Engineer: The target is Elicitin, from Peronosporaceae: MKTFAYAAAAAVACLATQTAAYDETTVCPSSETAKLLALAADPYLSSCQTASGYTFVPPSAYPTEAQVLLMCLTSDCYSLISDLLALDPSDCVIDFGTVKINVLELADSFLPNCTALGFSA

The starting nanobody, numbered sequentially along its chain, is: EVQLLESGGGEVQPGGSLRLSCAASGFTLSSYIMSWYRQAPGKQREWVSTILRTGRTVYAESVKGRFTISRDNAKNTLYLQMSSLRAEDTAVYYCAKHEFRRSRDGRITYASAYWGQGTLVTVKP

Computed backbone of the complex, before any changes:
């Protein structure tokens, strides 16, 4: 069974392509959390969060399939993820208490997730 | 040109059912990702359901198990079968046609959604 970051709970085959291995255990240094705080001032954050129902800052989970779909339907979400990648997140997990999130994995998986849902790439 | 015409709304009792239709013209419905949205008075438009080009369906958690999106390609019509209706389902329901563009660097960017005029569903208190 190949590993899908966004489908781990559901094991949904249609949302995934072959995945790169992401670090799921190493806790990020605080400098990585600061990158996510910089996203709080991003001009696309509010509209993407409203349209998708997903909270990026701080997250409580990885996005559900429905939230991923809504992001793929929302132009500001593409801009937000592009800005997140421009912050050059590291391959590590930030521990938010209720969930550990690899921000690089979250950002990297967006376009492949949209492709798996039938959006053209 | 592109037109979307919703119909089938009306008043129902709680627990009742309605079937909404969205007749499409000016394009082939099955070639696009299509959605239903709804807007209750004083609220922002809320996503309800999407049917992908492959026919795969996705639902908002609030309607999952009660609503079914479908299409009839021969009639070029999108449907929303609603059952077990509740007062909170009262809204104007819109169908939407989604379009996307590719930027010069190859990224998919959102181009537009075309909306119908809406059809009102009222679930009596």
């Amino acid at each position: 069974m190949k590993t899908f970051a966004y489908a781990a709970a559901a094991a949904v085959a249609c949302l995934a392509t072959q995945t790169a291995a992401y670090d799921e255990t190493t806790v990020c240094p605080s400098s990585e959390t600061a990158k996510l705080l910089a996203l709080a001032a991003d001009p696309y954050l509010s509209s993407c969060q409203t349209a998708s129902g997903y909270t990026f800052v701080p997250p409580s989970a990885y996005p559900t399939e429905a939230q991923v779909l809504l992001m793929c339907l929302t132009s500001d979400c593409y801009s937000l993820i592009s800005d997140l990648l421009a912050l050059d997140p590291s391959d590590c997990v930030i521990d938010f208490g209720t969930v550990k999130i690899n921000v690089l994995e979250l950002a990297d998986s967006f376009l492949p997730n949209c492709t798996a849902l039938g959006f053209s790439a | 040109e592109v037109q979307l015409l919703e119909s089938g709304g009306g008043e129902v009792q709680p627990g009742g059912s309605l079937r909404l239709s969205c007749a499409a013209s000016g394009f082939t419905l099955s070639s696009y990702i299509m959605s239903w949205y709804r807007q209750a008075p004083g609220k922002q438009r809320e996503w309800v359901s999407t049917i992908l080009r492959t026919g795969r369906t996705v639902y908002a958690e609030s309607v999952k198990g009660r609503f079914t999106i479908s299409r009839d390609n021969a009639k070029n019509t999108l449907y929303l079968q609603m059952s077990s209706l509740r007062a909170e389902d009262t809204a104007v329901y819109y169908c939407a046609k989604h379009e996307f563009r590719r930027s010069r660097d190859g990224r998919i960017t959102y181009a537009s959604a075309y909306w119908g005029q809406g059809t009102l569903v009222t679930v009596k208190p």

Analyst: All structures and binding effects here are computed, not measured.

Engineer: In the binder's CDR3, I108 rests against target Y78, while T109 has no steady partner. What does I108V+T109I do to binding?

Analyst: It enhances predicted binding, and this variant becomes the parent. I109 takes over the contact with target Y78, V108 grazes target S79, and binder R107 loses its hydrogen bond to target S82. Isoleucine may suit the aromatic ring better from position 109, but neither replacement can be credited alone.

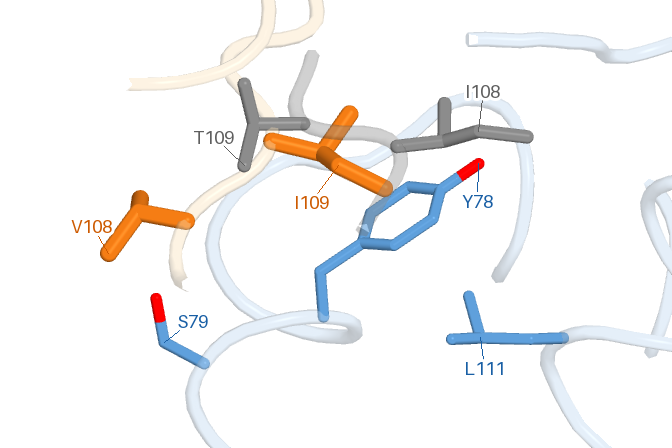
I108V+T109I near target Y78, S79 and L111, with old side chains gray, new ones orange and target residues blue. Dashes in these pictures mark polar contacts in a single prediction; the discussion ignores those that don't recur across predictions.

Engineer: Binder T50 in CDR2 touches target L69, and R102 in CDR3 touches target A121. Should T50W+R102K be avoided?

Analyst: Yes, predicted binding drops, so the parent stays. No reliable pose emerges. Lysine keeps the positive charge, so crowding by the much larger tryptophan is the more obvious suspect.

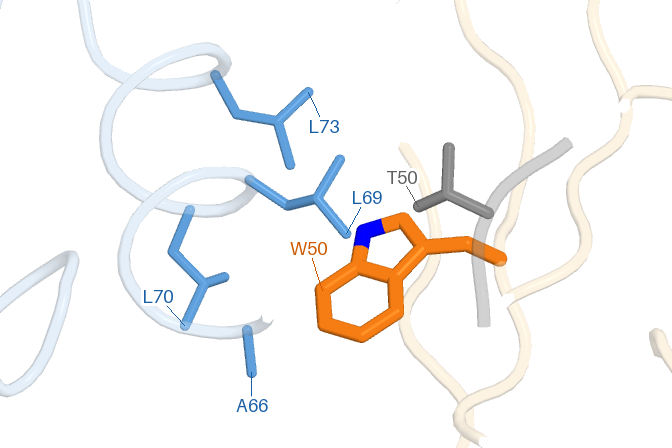
T50W beside target A66, L69, L70 and L73.

Engineer: In CDR3, F100 lies against target L73 and F119, and I109 against target Y78. Predict how F100E+I109L affects complex formation.

Analyst: It is predicted to be about unaffected, and the parent is kept. E100 still meets target F119 but loses L73. L109 has no steady contact, and binder A111 loses its backbone hydrogen bond to target S75. New contacts may compensate: V108 reaches target Y78, and R102 touches target S120 and hydrogen-bonds to its backbone.

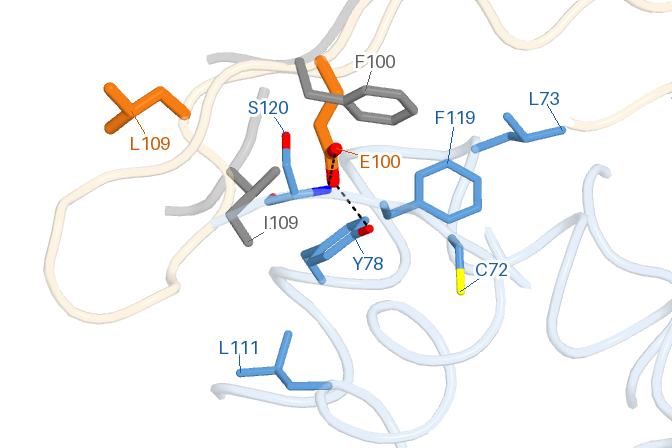
F100E+I109L with target L73, Y78, F119 and S120.

Engineer: I33 in CDR1 sits against target F119. Explain what I33V does to binding.

Analyst: It severely impairs predicted binding, leaving no dependable pose. Valine is just one carbon smaller, which suggests that the contact with the aromatic ring needs isoleucine's full reach.

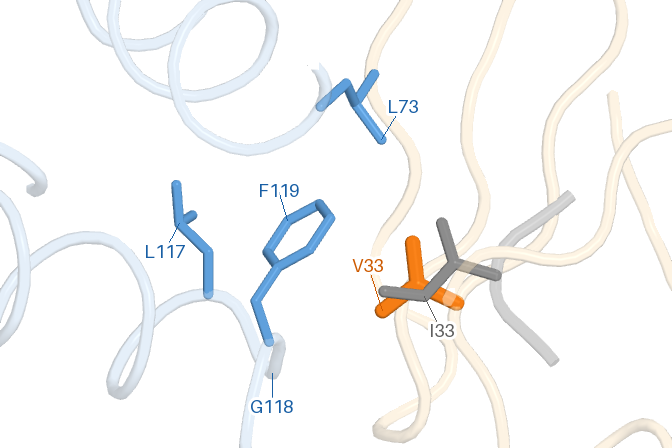
I33V near target L73, L117, G118 and F119.

Engineer: Binder S35 and Y59 skim target L73 and A66, respectively, and L52 in CDR2 presses on target L117. Should S35F+L52N+Y59V be avoided?

Analyst: Yes, computed binding falls sharply, and the binder's placement is uncertain. Polar asparagine may spoil the pairing of two leucines, or phenylalanine may overfill serine's space, but the three effects cannot be separated.

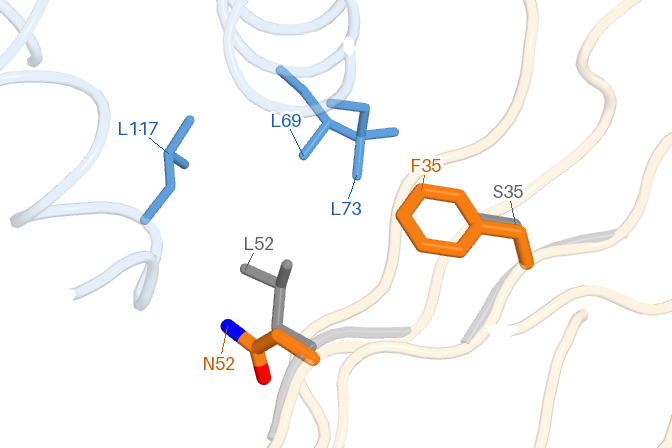
S35F+L52N with target L69, L73 and L117.

Engineer: R53 in CDR2 hydrogen-bonds to the backbone of target G118, and binder F100 contacts target L73 and F119. What is the outlook for the complex with R53G+F100K?

Analyst: Its formation is predicted to be strongly disfavoured, with no convincing arrangement. Glycine cannot supply arginine's side-chain hydrogen bond. Since position 100 tolerates glutamate in an earlier variant, losing R53 may matter more, though lysine could also hurt.

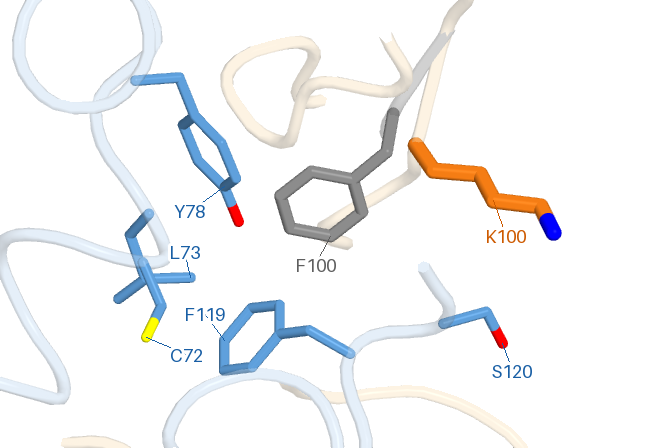
F100K among target L73, Y78 and F119.

Engineer: Binder S103 has no steady contact, and I109 meets target Y78. Binder A111 touches target T74 and S75, with a backbone hydrogen bond to the latter. What does S103T+I109T+A111P do?

Analyst: It leaves predicted binding about unchanged and is not carried forward. P111 nestles against target L73, T74, S75 and Y78, but the hydrogen bond is gone. T109 only brushes target Y78, S120 and A121, T103 stays free, and F100 loses target L73. Proline's broader packing may offset those losses.

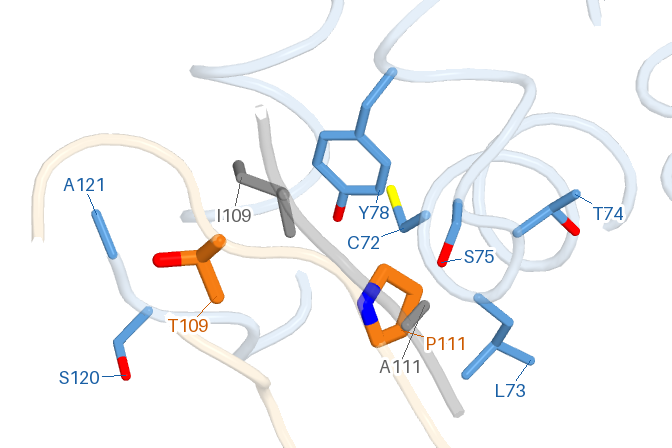
I109T+A111P with target L73, T74, S75 and Y78.

Engineer: Binder T50 contacts target L69, and R56, also in CDR2, forms a salt bridge with target E65. Is T50F+R56K one to avoid?

Analyst: Yes, modelled binding drops steeply, without a trustworthy pose. The ring may be too bulky at position 50, and lysine, though still positive, lacks arginine's reach and its ability to form paired hydrogen bonds. Either could be responsible.

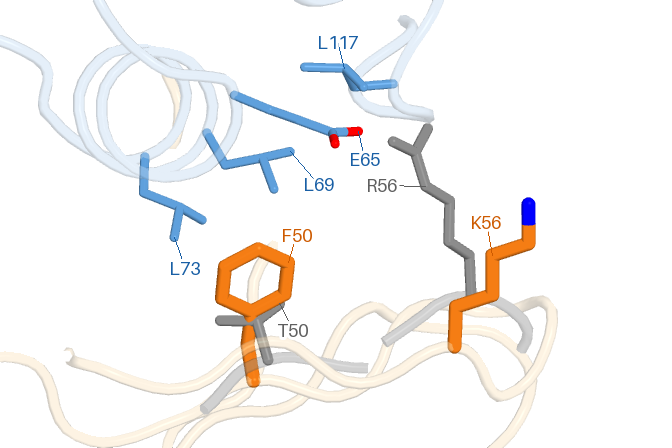
T50F+R56K near target E65, L69, L73 and L117.

Engineer: Binder I33, R56 and I109 engage target F119, E65 and Y78, respectively. Predict the effect of I33T+R56T+I109T on complex formation.

Analyst: It is predicted to be disfavoured, and no clear binding mode appears. Small, polar threonines remove a positive charge and shrink two hydrophobic side chains. I109T also occurs in a neutral variant, so the other two replacements are likelier causes.

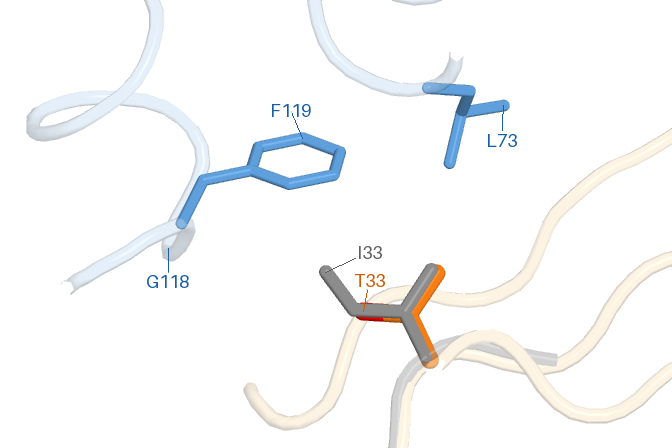
I33T beside target L73, G118 and F119.

Engineer: What does R56W alone do, replacing the binder's salt-bridge partner for target E65?

Analyst: It greatly impairs predicted binding, and the pose becomes uncertain. Tryptophan is bulky and uncharged, so the loss plausibly reflects the missing charge pair, a poor fit of the ring, or both.

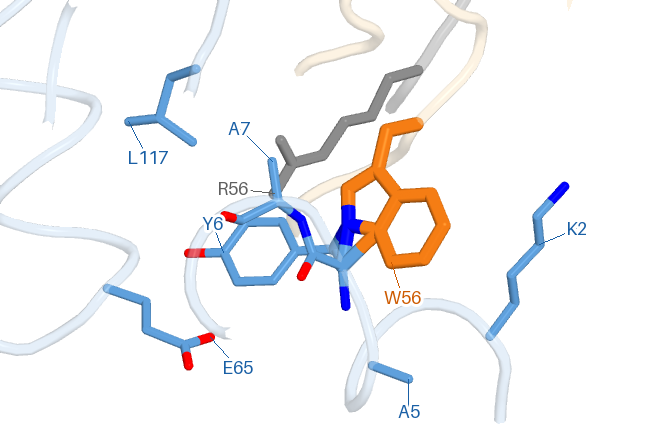
R56W with target residues including Y6, E65 and L117.

Engineer: H98 and F100 in CDR3 both lean on target L73, and F100 also on target F119. Should H98L+F100M be avoided?

Analyst: Yes, binding is expected to be far weaker, and there is no reliable structure to inspect. Both new side chains are hydrophobic, so that property alone seems insufficient. Histidine's flat shape or polarity may matter, though its role is not isolated.

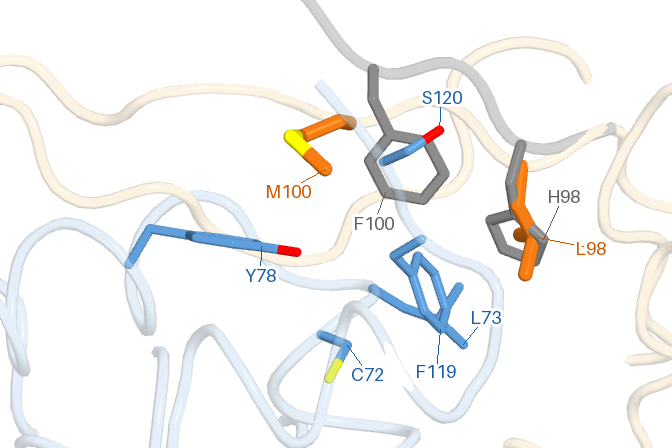
H98L+F100M near target L73, Y78 and F119.

Engineer: Returning to binder I33, against target F119, how is I33M predicted to affect the complex?

Analyst: Its formation is strongly disfavoured in the prediction, with no well-defined pose. Methionine is hydrophobic and long enough, but flexible and unbranched, so it probably cannot reproduce isoleucine's compact fit.

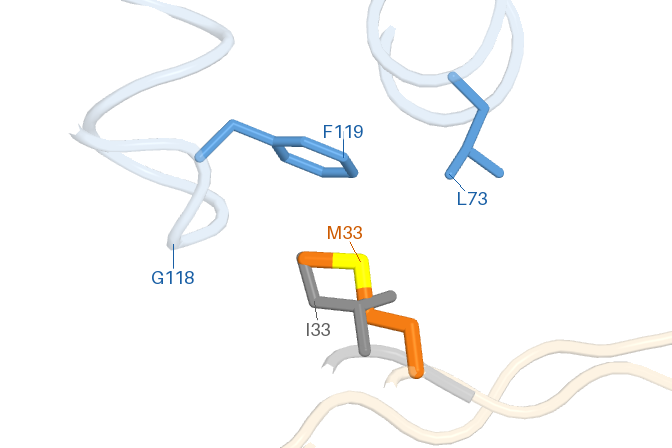
I33M beside target L73, G118 and F119.

Engineer: Binder I33 and T50 touch target F119 and L69, respectively. Explain what I33F+T50V does to binding.

Analyst: It impairs predicted binding. The binder adopts a different pose, with V50 still on target L69 but F33 now against target E65, A66 and L69. The larger ring may not fit beside target F119, although valine could contribute to the move.

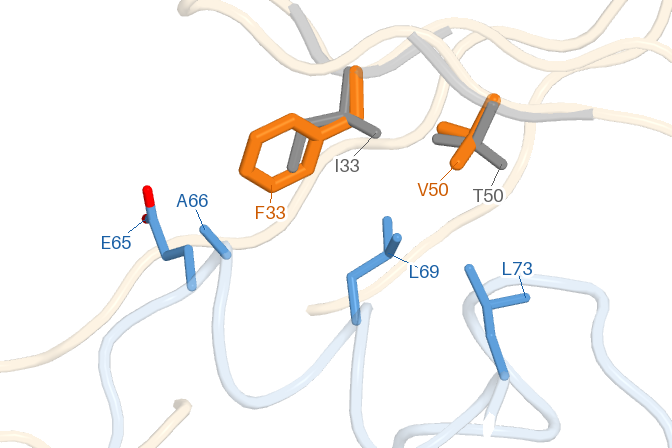
I33F+T50V with target E65, A66, L69 and L73.

Engineer: Binder H98 contacts target L73, while binder A111 lies on target T74 and S75 and hydrogen-bonds to that serine. Should H98I+A111L be avoided?

Analyst: Yes, computed binding drops heavily, and the binder cannot be placed with confidence. This is another loss with an aliphatic residue replacing H98, hinting that histidine is useful, but leucine may also crowd alanine's small space.

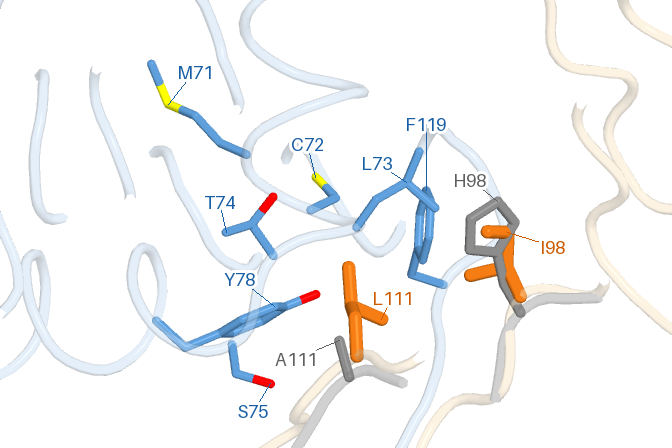
H98I+A111L near target L73, T74, S75 and Y78.

Engineer: I33L keeps the size of the binder side chain facing target F119. Predict its effect on complex formation.

Analyst: The complex is predicted to be strongly disfavoured, with no credible pose. Leucine differs only in where it branches. Together with valine and methionine, it suggests that this site needs both isoleucine's size and its shape.

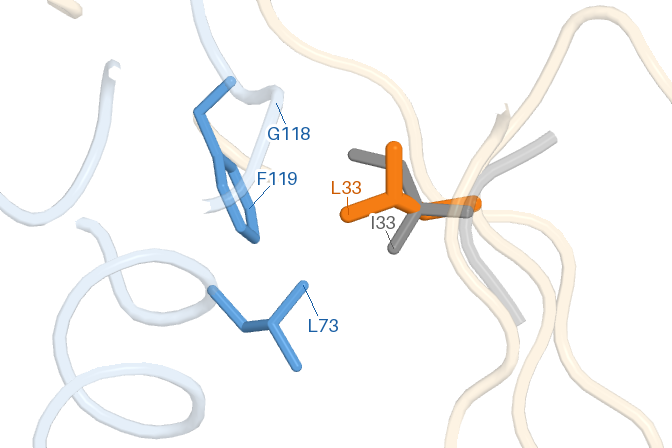
I33L beside target L73, G118 and F119.

Engineer: Binder R102 rests on target A121. What does R102I do to binding?

Analyst: It enhances predicted binding, making this variant the parent. I102 settles against target Y78 and F119, and V108 gains target S75 and Y78. Meanwhile, I109 leaves target Y78, and binder A111 loses target T74 and its hydrogen bond to S75. A branched hydrophobic side chain probably suits the two aromatic rings well enough to outweigh those losses.

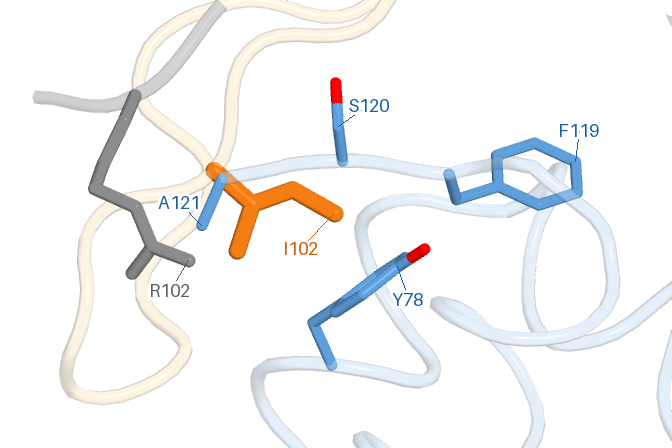
R102I with target Y78, F119, S120 and A121.

Engineer: Binder L52 meets target L117, R56 pairs with target E65, and S103 grazes target A121. Should L52Y+R56L+S103R be avoided?

Analyst: Yes, predicted binding is far poorer, and the pose is unresolved. Leucine cannot keep the salt bridge, and every variant replacing R56 has fared worse, though the larger tyrosine or the new arginine may add to the damage.

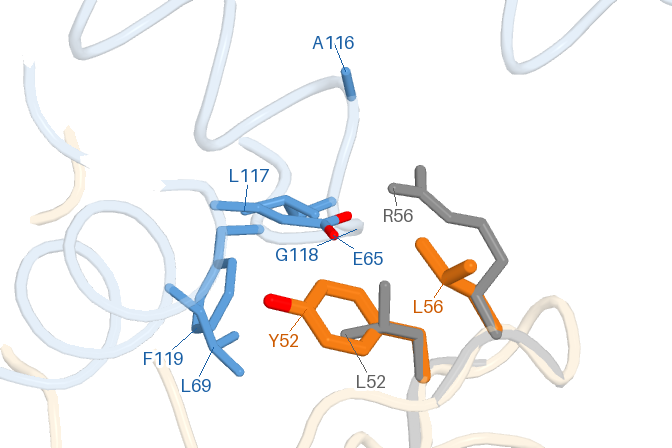
L52Y+R56L near target E65, L69, L117 and F119.

Engineer: In CDR3, S103 and A111 lightly touch target A121 and S75, respectively, and S112 has no steady partner. Predict how S103E+A111G+S112D affects complex formation.

Analyst: It is predicted to be strongly favoured, and these replacements are kept. Neither acidic residue makes a steady contact, and G111 only skims target L73, T74 and S75. However, the pose shifts, and binder R53 gains hydrogen bonds to the target's S120 side chain and the backbones of S120 and A121. Binder F100, I102 and V108 lose target F119, Y78 and S75, respectively. The loop may settle differently and so help R53, but the new residues' own contacts do not explain the gain, and none earns individual credit.

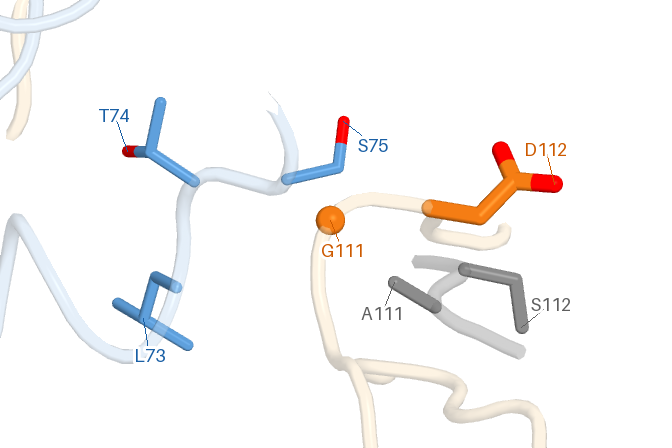
A111G+S112D with target L73, T74 and S75.

Engineer: Which design is best overall?

Analyst: The one carrying R102I+S103E+I108V+T109I+A111G+S112D. It is predicted to bind far better than the start, with a confidently modelled interface: EVQLLESGGGEVQPGGSLRLSCAASGFTLSSYIMSWYRQAPGKQREWVSTILRTGRTVYAESVKGRFTISRDNAKNTLYLQMSSLRAEDTAVYYCAKHEFRIERDGRVIYGDAYWGQGTLVTVKP

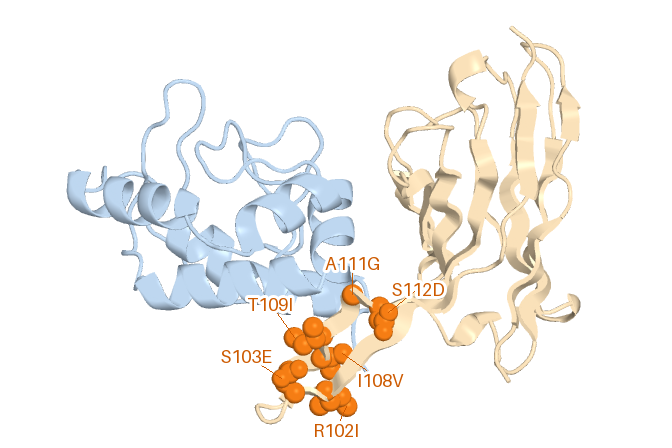
The final complex, with the target pale blue, the binder pale orange and side chains that differ from the start as orange spheres.

Engineer: What does this target want from a binder?

Analyst: The predictions favour closely fitted hydrophobic packing supported by two arginines. Binder I33 belongs against target F119, and L52 against target L117 and F119. Binder W47, T50 and V58 together cover the target's helical A66, L69 and L70. R56 supplies the charge for target E65, while R53 hydrogen-bonds to the target's tail at G118, S120 and A121.

CDR3 offers more freedom. The predictions favour keeping H98 on target L73 and placing isoleucine at 102. They also favour V108 with I109, which end up on the target's tail and its S75 and Y78, respectively, and E103, G111 and D112 as a set.

They argue most clearly against replacing binder I33, even conservatively, or giving up R56. Aromatic bulk at binder position 50 and replacements of L52, R53 or H98 also look unfavourable, though that evidence comes only from combined changes.